The target is tropinone reductase I from Mesangiospermae.

Target sequence: MRWSLEGKTALVTGGSRGIGHAIVEELAKFGAIVHTCCRKESELEKCLEKWKKKGFKVTGSVCDVSQGDQREKLMEAVSSIFQGKLNILVSLMI

Starting minibinder sequence: QNHERAVVIYMRHKNKEGKSERGPIFLPYSDSMTPLEIAREVLKIVLEQAGEATVKELAKVFLNPDLKYV

Structure prediction before any mutation:
Amino acid sequence: MRWSLEGKTALVTGGSRGIGHAIVEELAKFGAIVHTCCRKESELEKCLEKWKKKGFKVTGSVCDVSQGDQREKLMEAVSSIFQGKLNILVSLMI
Amino acid sequence: QNHERAVVIYMRHKNKEGKSERGPIFLPYSDSMTPLEIAREVLKIVLEQAGEATVKELAKVFLNPDLKYV
């Protein structure tokens, strides 16, 4: 379907609340397979459980994206999960 | 003043000239926009424009934030 993200992979940083959370949900609703991250494990786990119940295909990592070494590890995880393919990367930088 | 806040979208897309390039695409937003409104604007952009890319390709841009937006 032309208005579908089925088969597309996405990384959304800061997906546990606010704008990032809304972006994760909208992309997943349209069929994207989404990986997200946030700084707090407990917030991430709550979001992932909620999204699983909604039928959204979402995974996550704990990551402070202000830290370059953590961004590198995040991208390694994303590459492993998506087998090297990434269509969309959304960042919420100020 | 609204230009100081943006969602940054890194993806392969076609520019105004029809050439394939890797973002970033800036989506500026204001305090008057809700998170859902902003997310729907992101959705419109990615539905219309997102192409095939690799993690290696997009990580290069994301991990090196000094690349200019031109």

Every structure and binding outcome described here is a computational prediction, not a measurement.

## Mutant 1: L58P/L63V

In the binder's second helix, Leu58 rests against target Leu86, Ile88 and Leu89, and Leu63 against target Arg71, Glu72 and Met75. Predicted binding is unchanged, so the starting sequence remains the working design. Pro58 meets target Met75 instead, Val63 only grazes Arg71, and the preceding binder loop loses hydrogen bonds to the target. The contacts do not explain why these losses are tolerated.

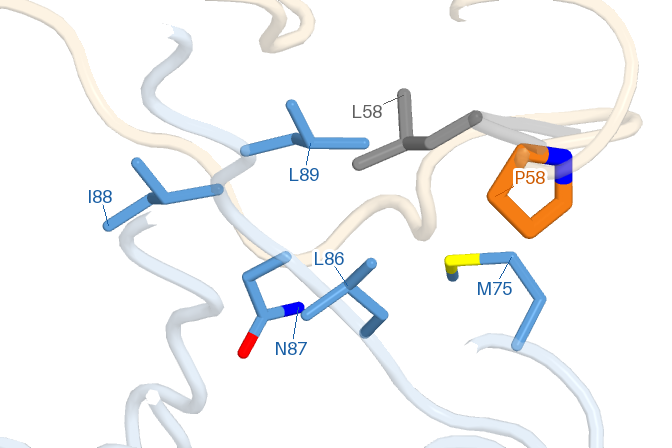
L58P beside target Met75, Leu86, Ile88 and Leu89, with the old side chain gray, the new one orange and target residues blue. Each close-up shows one of several predicted models, with close polar atoms joined by dashes; some don't hold up in repeat predictions, and the text doesn't count them.

## Mutant 2: F26I/L43A

Binder Phe26, in the second strand, has no stable target contact, while Leu43, in the first helix, touches target Phe30. The pair is computed to be favorable and is carried forward. Ile26 brushes target Met93, Ala43 still touches Phe30, and binder Val46 and Val70 gain contacts with target Leu27 and Ile94, respectively. Better packing may outweigh the loss of binder Arg40's salt bridge to target Glu26, but neither edit can be credited alone.

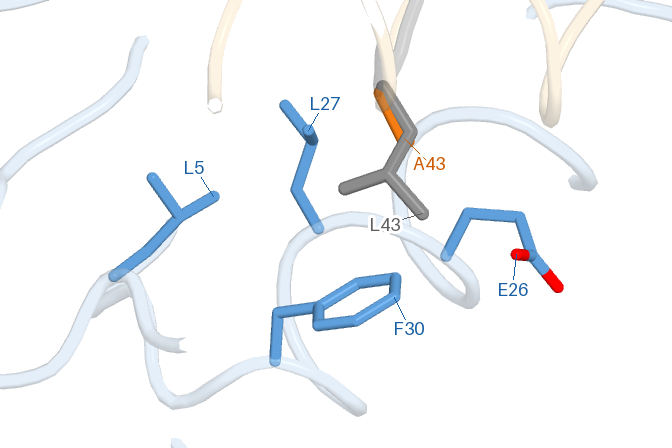
L43A with target Leu5, Glu26, Leu27 and Phe30.

## Mutant 3: V8F/L47K

Val8, in the binder's first strand, pairs with the backbone of target Ser91 and touches Met93. Leu47, in the first helix, contacts target Trp3, Ser4, Leu5 and Phe30. The predicted effect is neutral, and neither edit is kept. Phe8 retains the backbone bond, and Lys47 keeps the same partners except Ser4, perhaps because its long hydrocarbon stem can stand in for leucine.

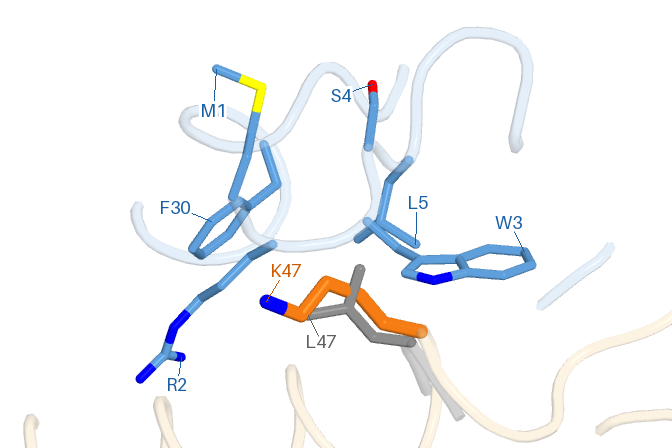
L47K with target Trp3, Ser4, Leu5 and Phe30.

## Mutant 4: M11E/E48V

Binder Met11, in the first strand, lightly touches target Asn87 and Ile88, and Glu48, in the first helix, lies against target Met1. This mutant is predicted to bind more weakly and is dropped. Glu11 keeps the light contacts, Val48 loses Met1, and the salt bridge from binder Glu52 to target Lys8 disappears. A charge beside nonpolar Ile88 could be responsible, as could valine's poorer fit to a helix.

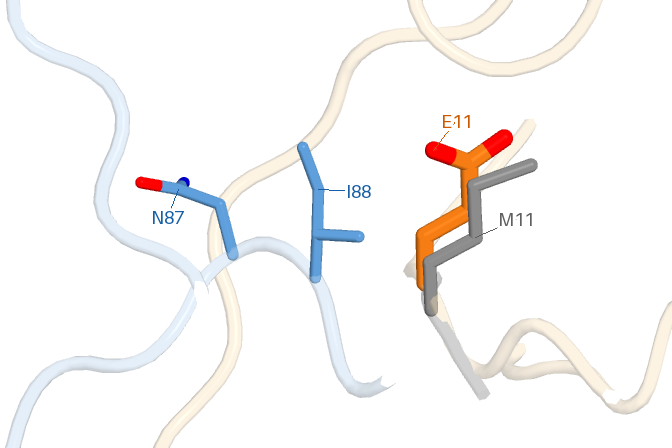
M11E with target Asn87 and Ile88.

## Mutant 5: V46R/A50L

Val46, in the binder's first helix, sits among target Leu5, Leu27 and Ile88, and Ala50, in the following loop, also touches Ile88. Predicted binding is sharply reduced, and the working design stands. Leu50 reaches target Lys8, Asn87 and Ile88, but Arg46 finds no stable partner, and binder Leu47 loses target Ser4 and Phe30. A long, charged side chain probably suits this hydrophobic site poorly, although the edits are not tested separately.

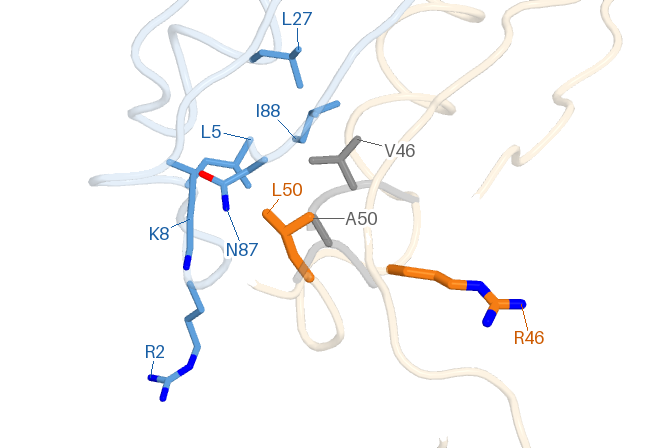
V46R/A50L with target Leu5, Lys8, Leu27, Asn87 and Ile88.

## Mutant 6: I9V/Y10F

In the binder's first strand, Ile9 skims target Ile88 and Leu89, while Tyr10 both packs against Leu89 and hydrogen-bonds to its backbone. The edits are computed to be neutral and are not retained. Val9 adds a faint contact with target Val90, and Phe10 behaves like tyrosine, suggesting that the hydroxyl contributes little.

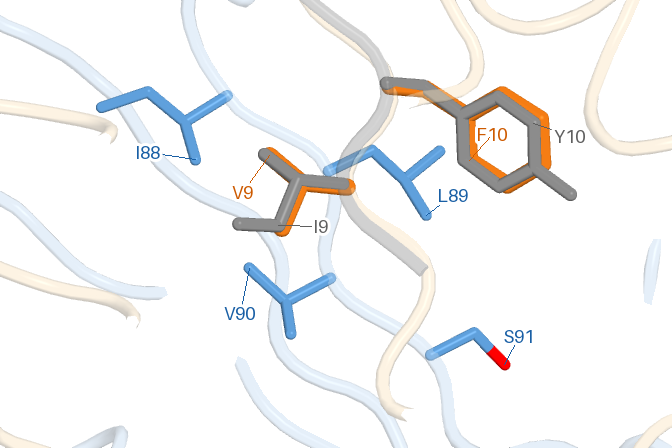
I9V/Y10F with target Ile88, Leu89, Val90 and Ser91.

## Mutant 7: A6Y/M11F

Also in the first strand, binder Ala6 pairs with the backbone of target Met93, and Met11 grazes target Asn87 and Ile88. The predicted effect is strongly negative, so both edits are discarded. Tyr6 keeps the backbone bond and adds target Ile94, Phe11 remains peripheral, and binder Val46 loses target Leu27. These changes do not account for so large an effect, though the bulky rings may strain the binder's own packing.

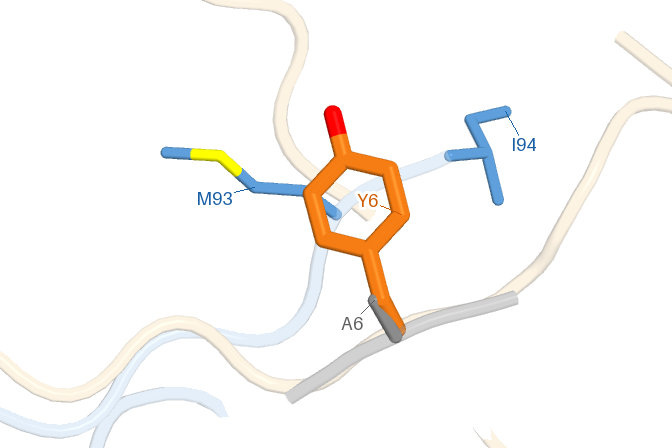
A6Y with target Met93 and Ile94.

## Mutant 8: R40K

Arg40, in the working design's first helix, makes only marginal contact with target Glu26. With lysine, predicted binding is unchanged, and arginine stays. Lys40 offers the same charge and the same marginal contact, which probably explains the equivalence.

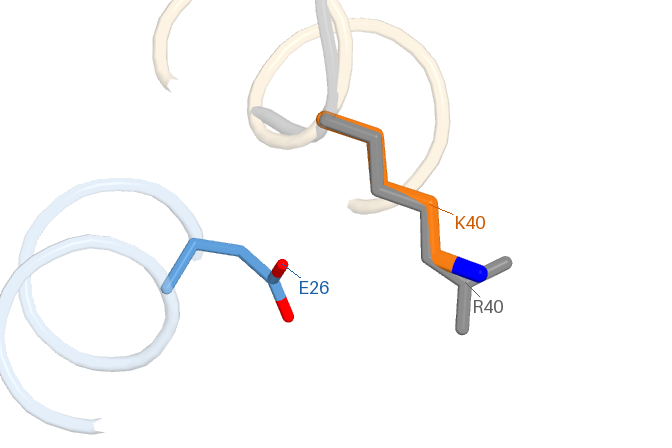
R40K with target Glu26.

## Mutant 9: Y10I

Binder Tyr10 lies against target Leu89, and their backbones share a hydrogen bond. The mutant is predicted to bind more tightly and becomes the working design. Ile10 preserves both interactions while packing shifts elsewhere: binder Val42, Val55 and Tyr69 gain target Val90, Lys85 and Arg71, respectively, and binder Val7, Val46 and Leu58 lose target Ile23, Leu27 and Ile88. Side chains branched at the β-carbon favor strands, so isoleucine may steady the pairing in a way that neither tyrosine nor phenylalanine does.

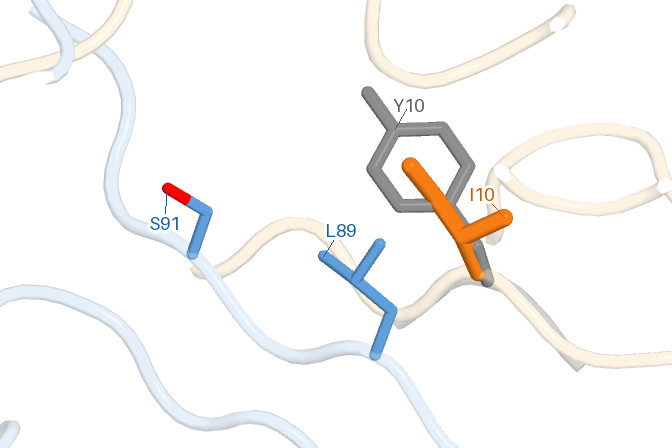
Y10I with target Leu89 and Ser91.

## Mutant 10: R22V/A43L

Binder Arg22, in the second strand, has no persistent target partner, and Ala43, which reverts here to leucine, touches target Phe30. Predicted binding is improved, and both edits join the working design. Val22 stays off the interface, Leu43 contacts Phe30, and binder Arg40 regains its salt bridge to target Glu26. Valine may stabilize the binder's strand. Since opposite edits at position 43 each accompany a predicted gain, neither residue is shown to be preferable there.

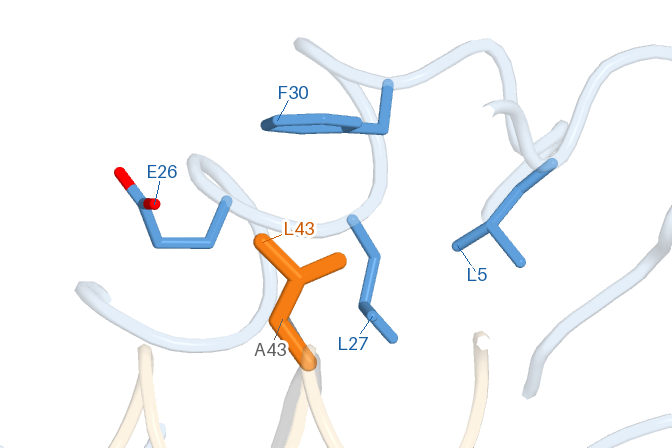
A43L with target Leu5, Glu26, Leu27 and Phe30.

## Mutant 11: F62G

Phe62, in the binder's second helix, nestles among target Arg71, Met75 and Leu89. Removing its side chain is computed to be unfavorable, and the edit is dropped. Gly62 makes no lasting contact, and neighboring Leu63 loses target Glu72. Glycine probably leaves hydrophobic surface uncovered and may also loosen the helix.

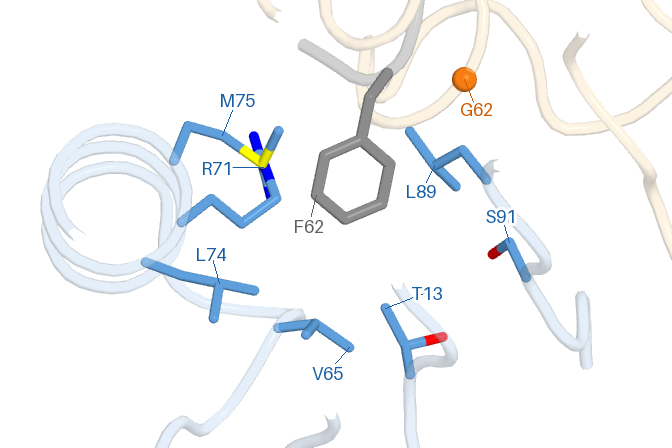
F62G with target Arg71, Met75 and Leu89.

## Mutant 12: P35V/F62Y

Pro35, in the binder's first helix, touches target Gly18 and Ile19, while Phe62 contacts target Arg71, Met75 and Leu89. The mutant is predicted to bind about as well as the working design and is not adopted. Val35 keeps only Ile19, whereas Tyr62 keeps all of phenylalanine's partners, suggesting that the site accepts either ring.

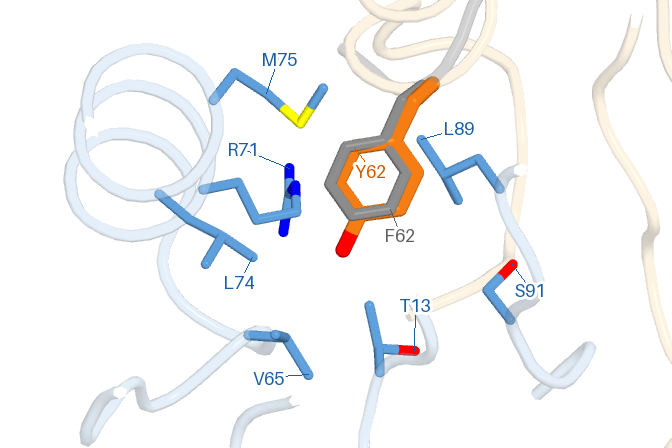
F62Y with target Arg71, Met75 and Leu89.

## Mutant 13: V8L

Binder Val8 bonds to the backbone of target Ser91 and leans on Met93. The predicted effect is neutral, so valine remains. Leu8 reproduces both interactions, and its extra carbon apparently adds little.

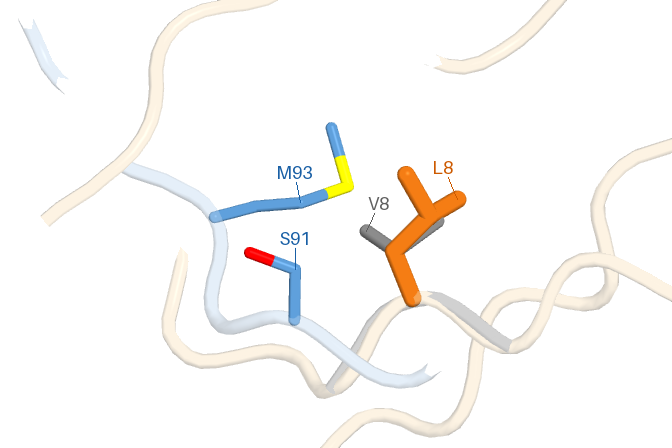
V8L with target Ser91 and Met93.

## Mutant 14: A50M

Ala50, in the loop between the binder's helices, touches target Ile88 and makes a backbone hydrogen bond to target Arg2. Predicted binding is unchanged, and alanine is retained. Met50 keeps that bond and spreads across target Arg2, Lys8, Asn87 and Ile88, but binder Gly51 loses its hydrogen bond to Asn87. The gain and loss may cancel.

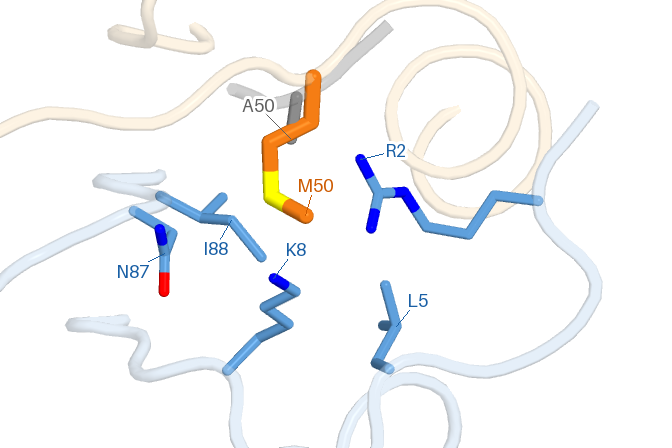
A50M with target Arg2, Lys8, Asn87 and Ile88.

## Mutant 15: G51S/V70R

The backbone of binder loop residue Gly51 bonds to target Asn87. The binder's terminal Val70 pairs with the backbone of target Leu92 and contacts both Leu92 and Ile94. Together the edits are computed to be neutral, and neither is kept. Ser51 and Arg70 preserve these interactions, although binder Glu52 loses its salt bridge to target Lys8. Reliance on backbone bonds may make both positions tolerant.

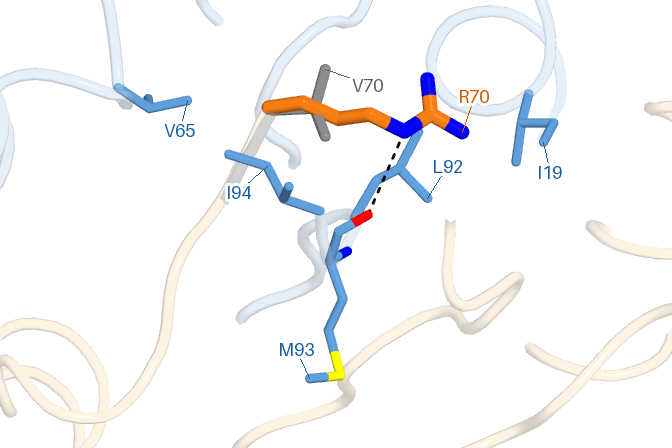
V70R with target Leu92, Met93 and Ile94.

## Mutant 16: P35A

Binder Pro35 rests on target Gly18 and Ile19. Alanine leaves predicted binding unchanged and is not carried forward. Like valine earlier, Ala35 holds Ile19 but loses Gly18, which suggests that the glycine contact is dispensable.

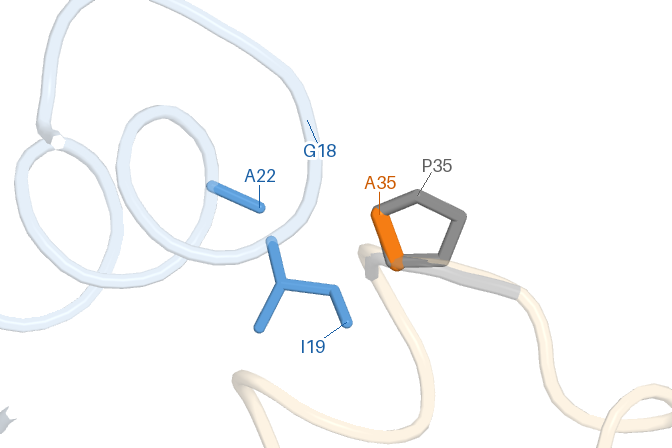
P35A with target Gly18, Ile19 and Ala22.

## Mutant 17: M11L/K68R

Binder Met11 brushes target Asn87 and Ile88, and Lys68, in the binder's tail, skims target Leu92, Met93 and Ile94. No change in binding is predicted, and the working design stands. Leu11 grazes only Asn87, while Arg68 forms a backbone hydrogen bond with Ile94. A bond so near the ends of both chains may be worth little.

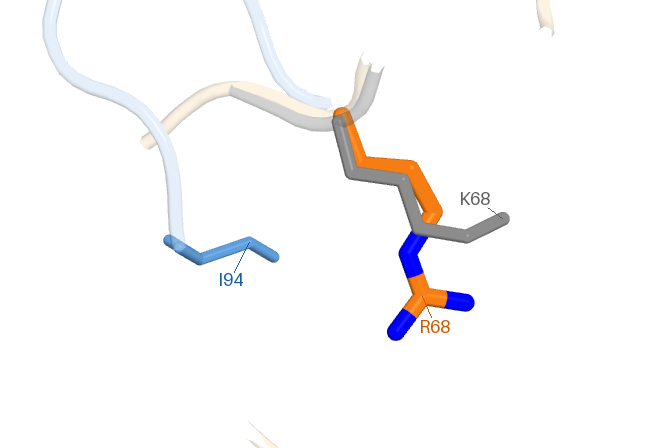
K68R with target Ile94.

## Mutant 18: F62I

The ring of binder Phe62 lies against target Arg71, Met75 and Leu89. With isoleucine the predicted effect is negative, so phenylalanine stays. Ile62 still contacts Met75 and Leu89 but trades packing against Arg71 for a backbone hydrogen bond. A shorter, branched side chain probably fills the site less completely.

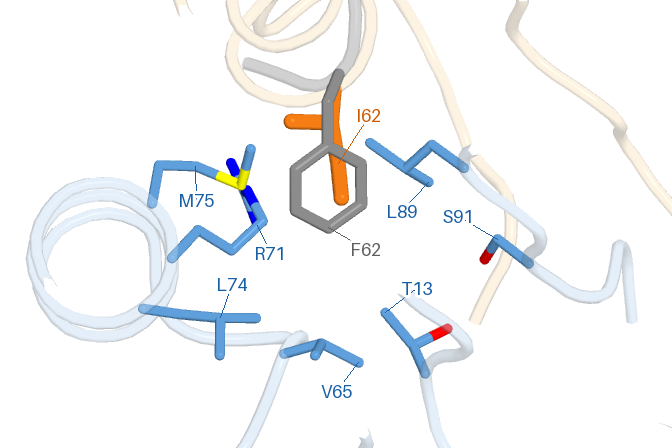
F62I with target Arg71, Met75 and Leu89.

## Mutant 19: F62L

Leucine now replaces binder Phe62 among target Arg71, Met75 and Leu89. The mutant is predicted to bind more weakly and is set aside. Leu62 reaches only Leu89. Because leucine is hydrophobic and well suited to helices, the likeliest shortcoming it shares with glycine and isoleucine is the lack of a broad aromatic ring.

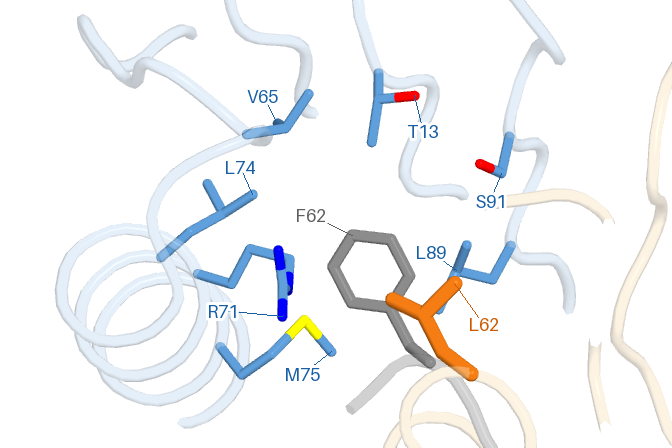
F62L with target Arg71, Met75 and Leu89.

## Final design and target preferences

The best design of the series is mutant 10, which differs from the start by Y10I/R22V/F26I. Its predicted binding is greatly improved over the start, and its interface is modelled with confidence.

Final sequence: QNHERAVVIIMRHKNKEGKSEVGPIILPYSDSMTPLEIAREVLKIVLEQAGEATVKELAKVFLNPDLKYV

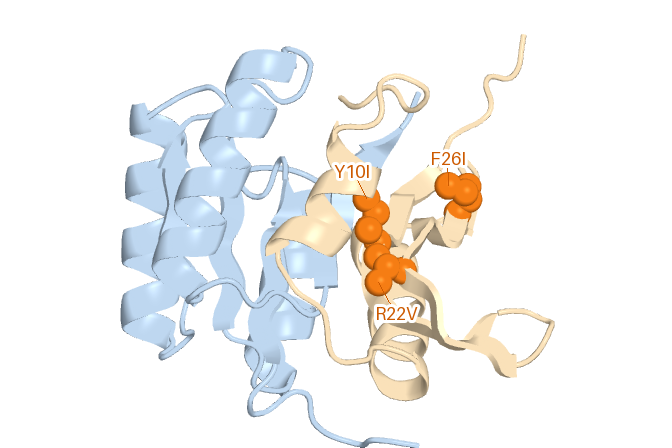
The final complex, with the target pale blue, the binder pale orange and side chains that differ from the start shown as orange spheres.

The predictions favor a binder that pairs with the target's backbone, with binder positions 6, 8 and 10 bonding to target Met93, Ser91 and Leu89, and position 70 to target Leu92. Position 8 accepts several hydrophobic side chains, while isoleucine at 10 gives the only predicted gain traceable to a single edit. Valine at 22 and isoleucine at 26 fit the same preference for β-branched strand residues, though each arrives with another edit.

On the first helix, the favored design places nonpolar residues at 35, 38, 39, 42, 43, 46 and 47 against a target surface that includes Leu5, Ile19, Ile23, Phe30 and Ile88. A compact hydrophobic residue appears to suit 46, while 35 and 47 are more permissive. On the second helix, the predictions favor an aromatic ring at 62, facing target Arg71, Met75 and Leu89. Salt bridges from binder Arg40 to target Glu26 and from binder Glu52 to target Lys8 are present, but each is lost in some mutant without a net predicted cost.

The predictions argue against glycine, isoleucine or leucine at 62, against M11E/E48V, and most strongly against V46R/A50L and A6Y/M11F, which respectively bring charge to a hydrophobic site and bulky rings to the pairing strand.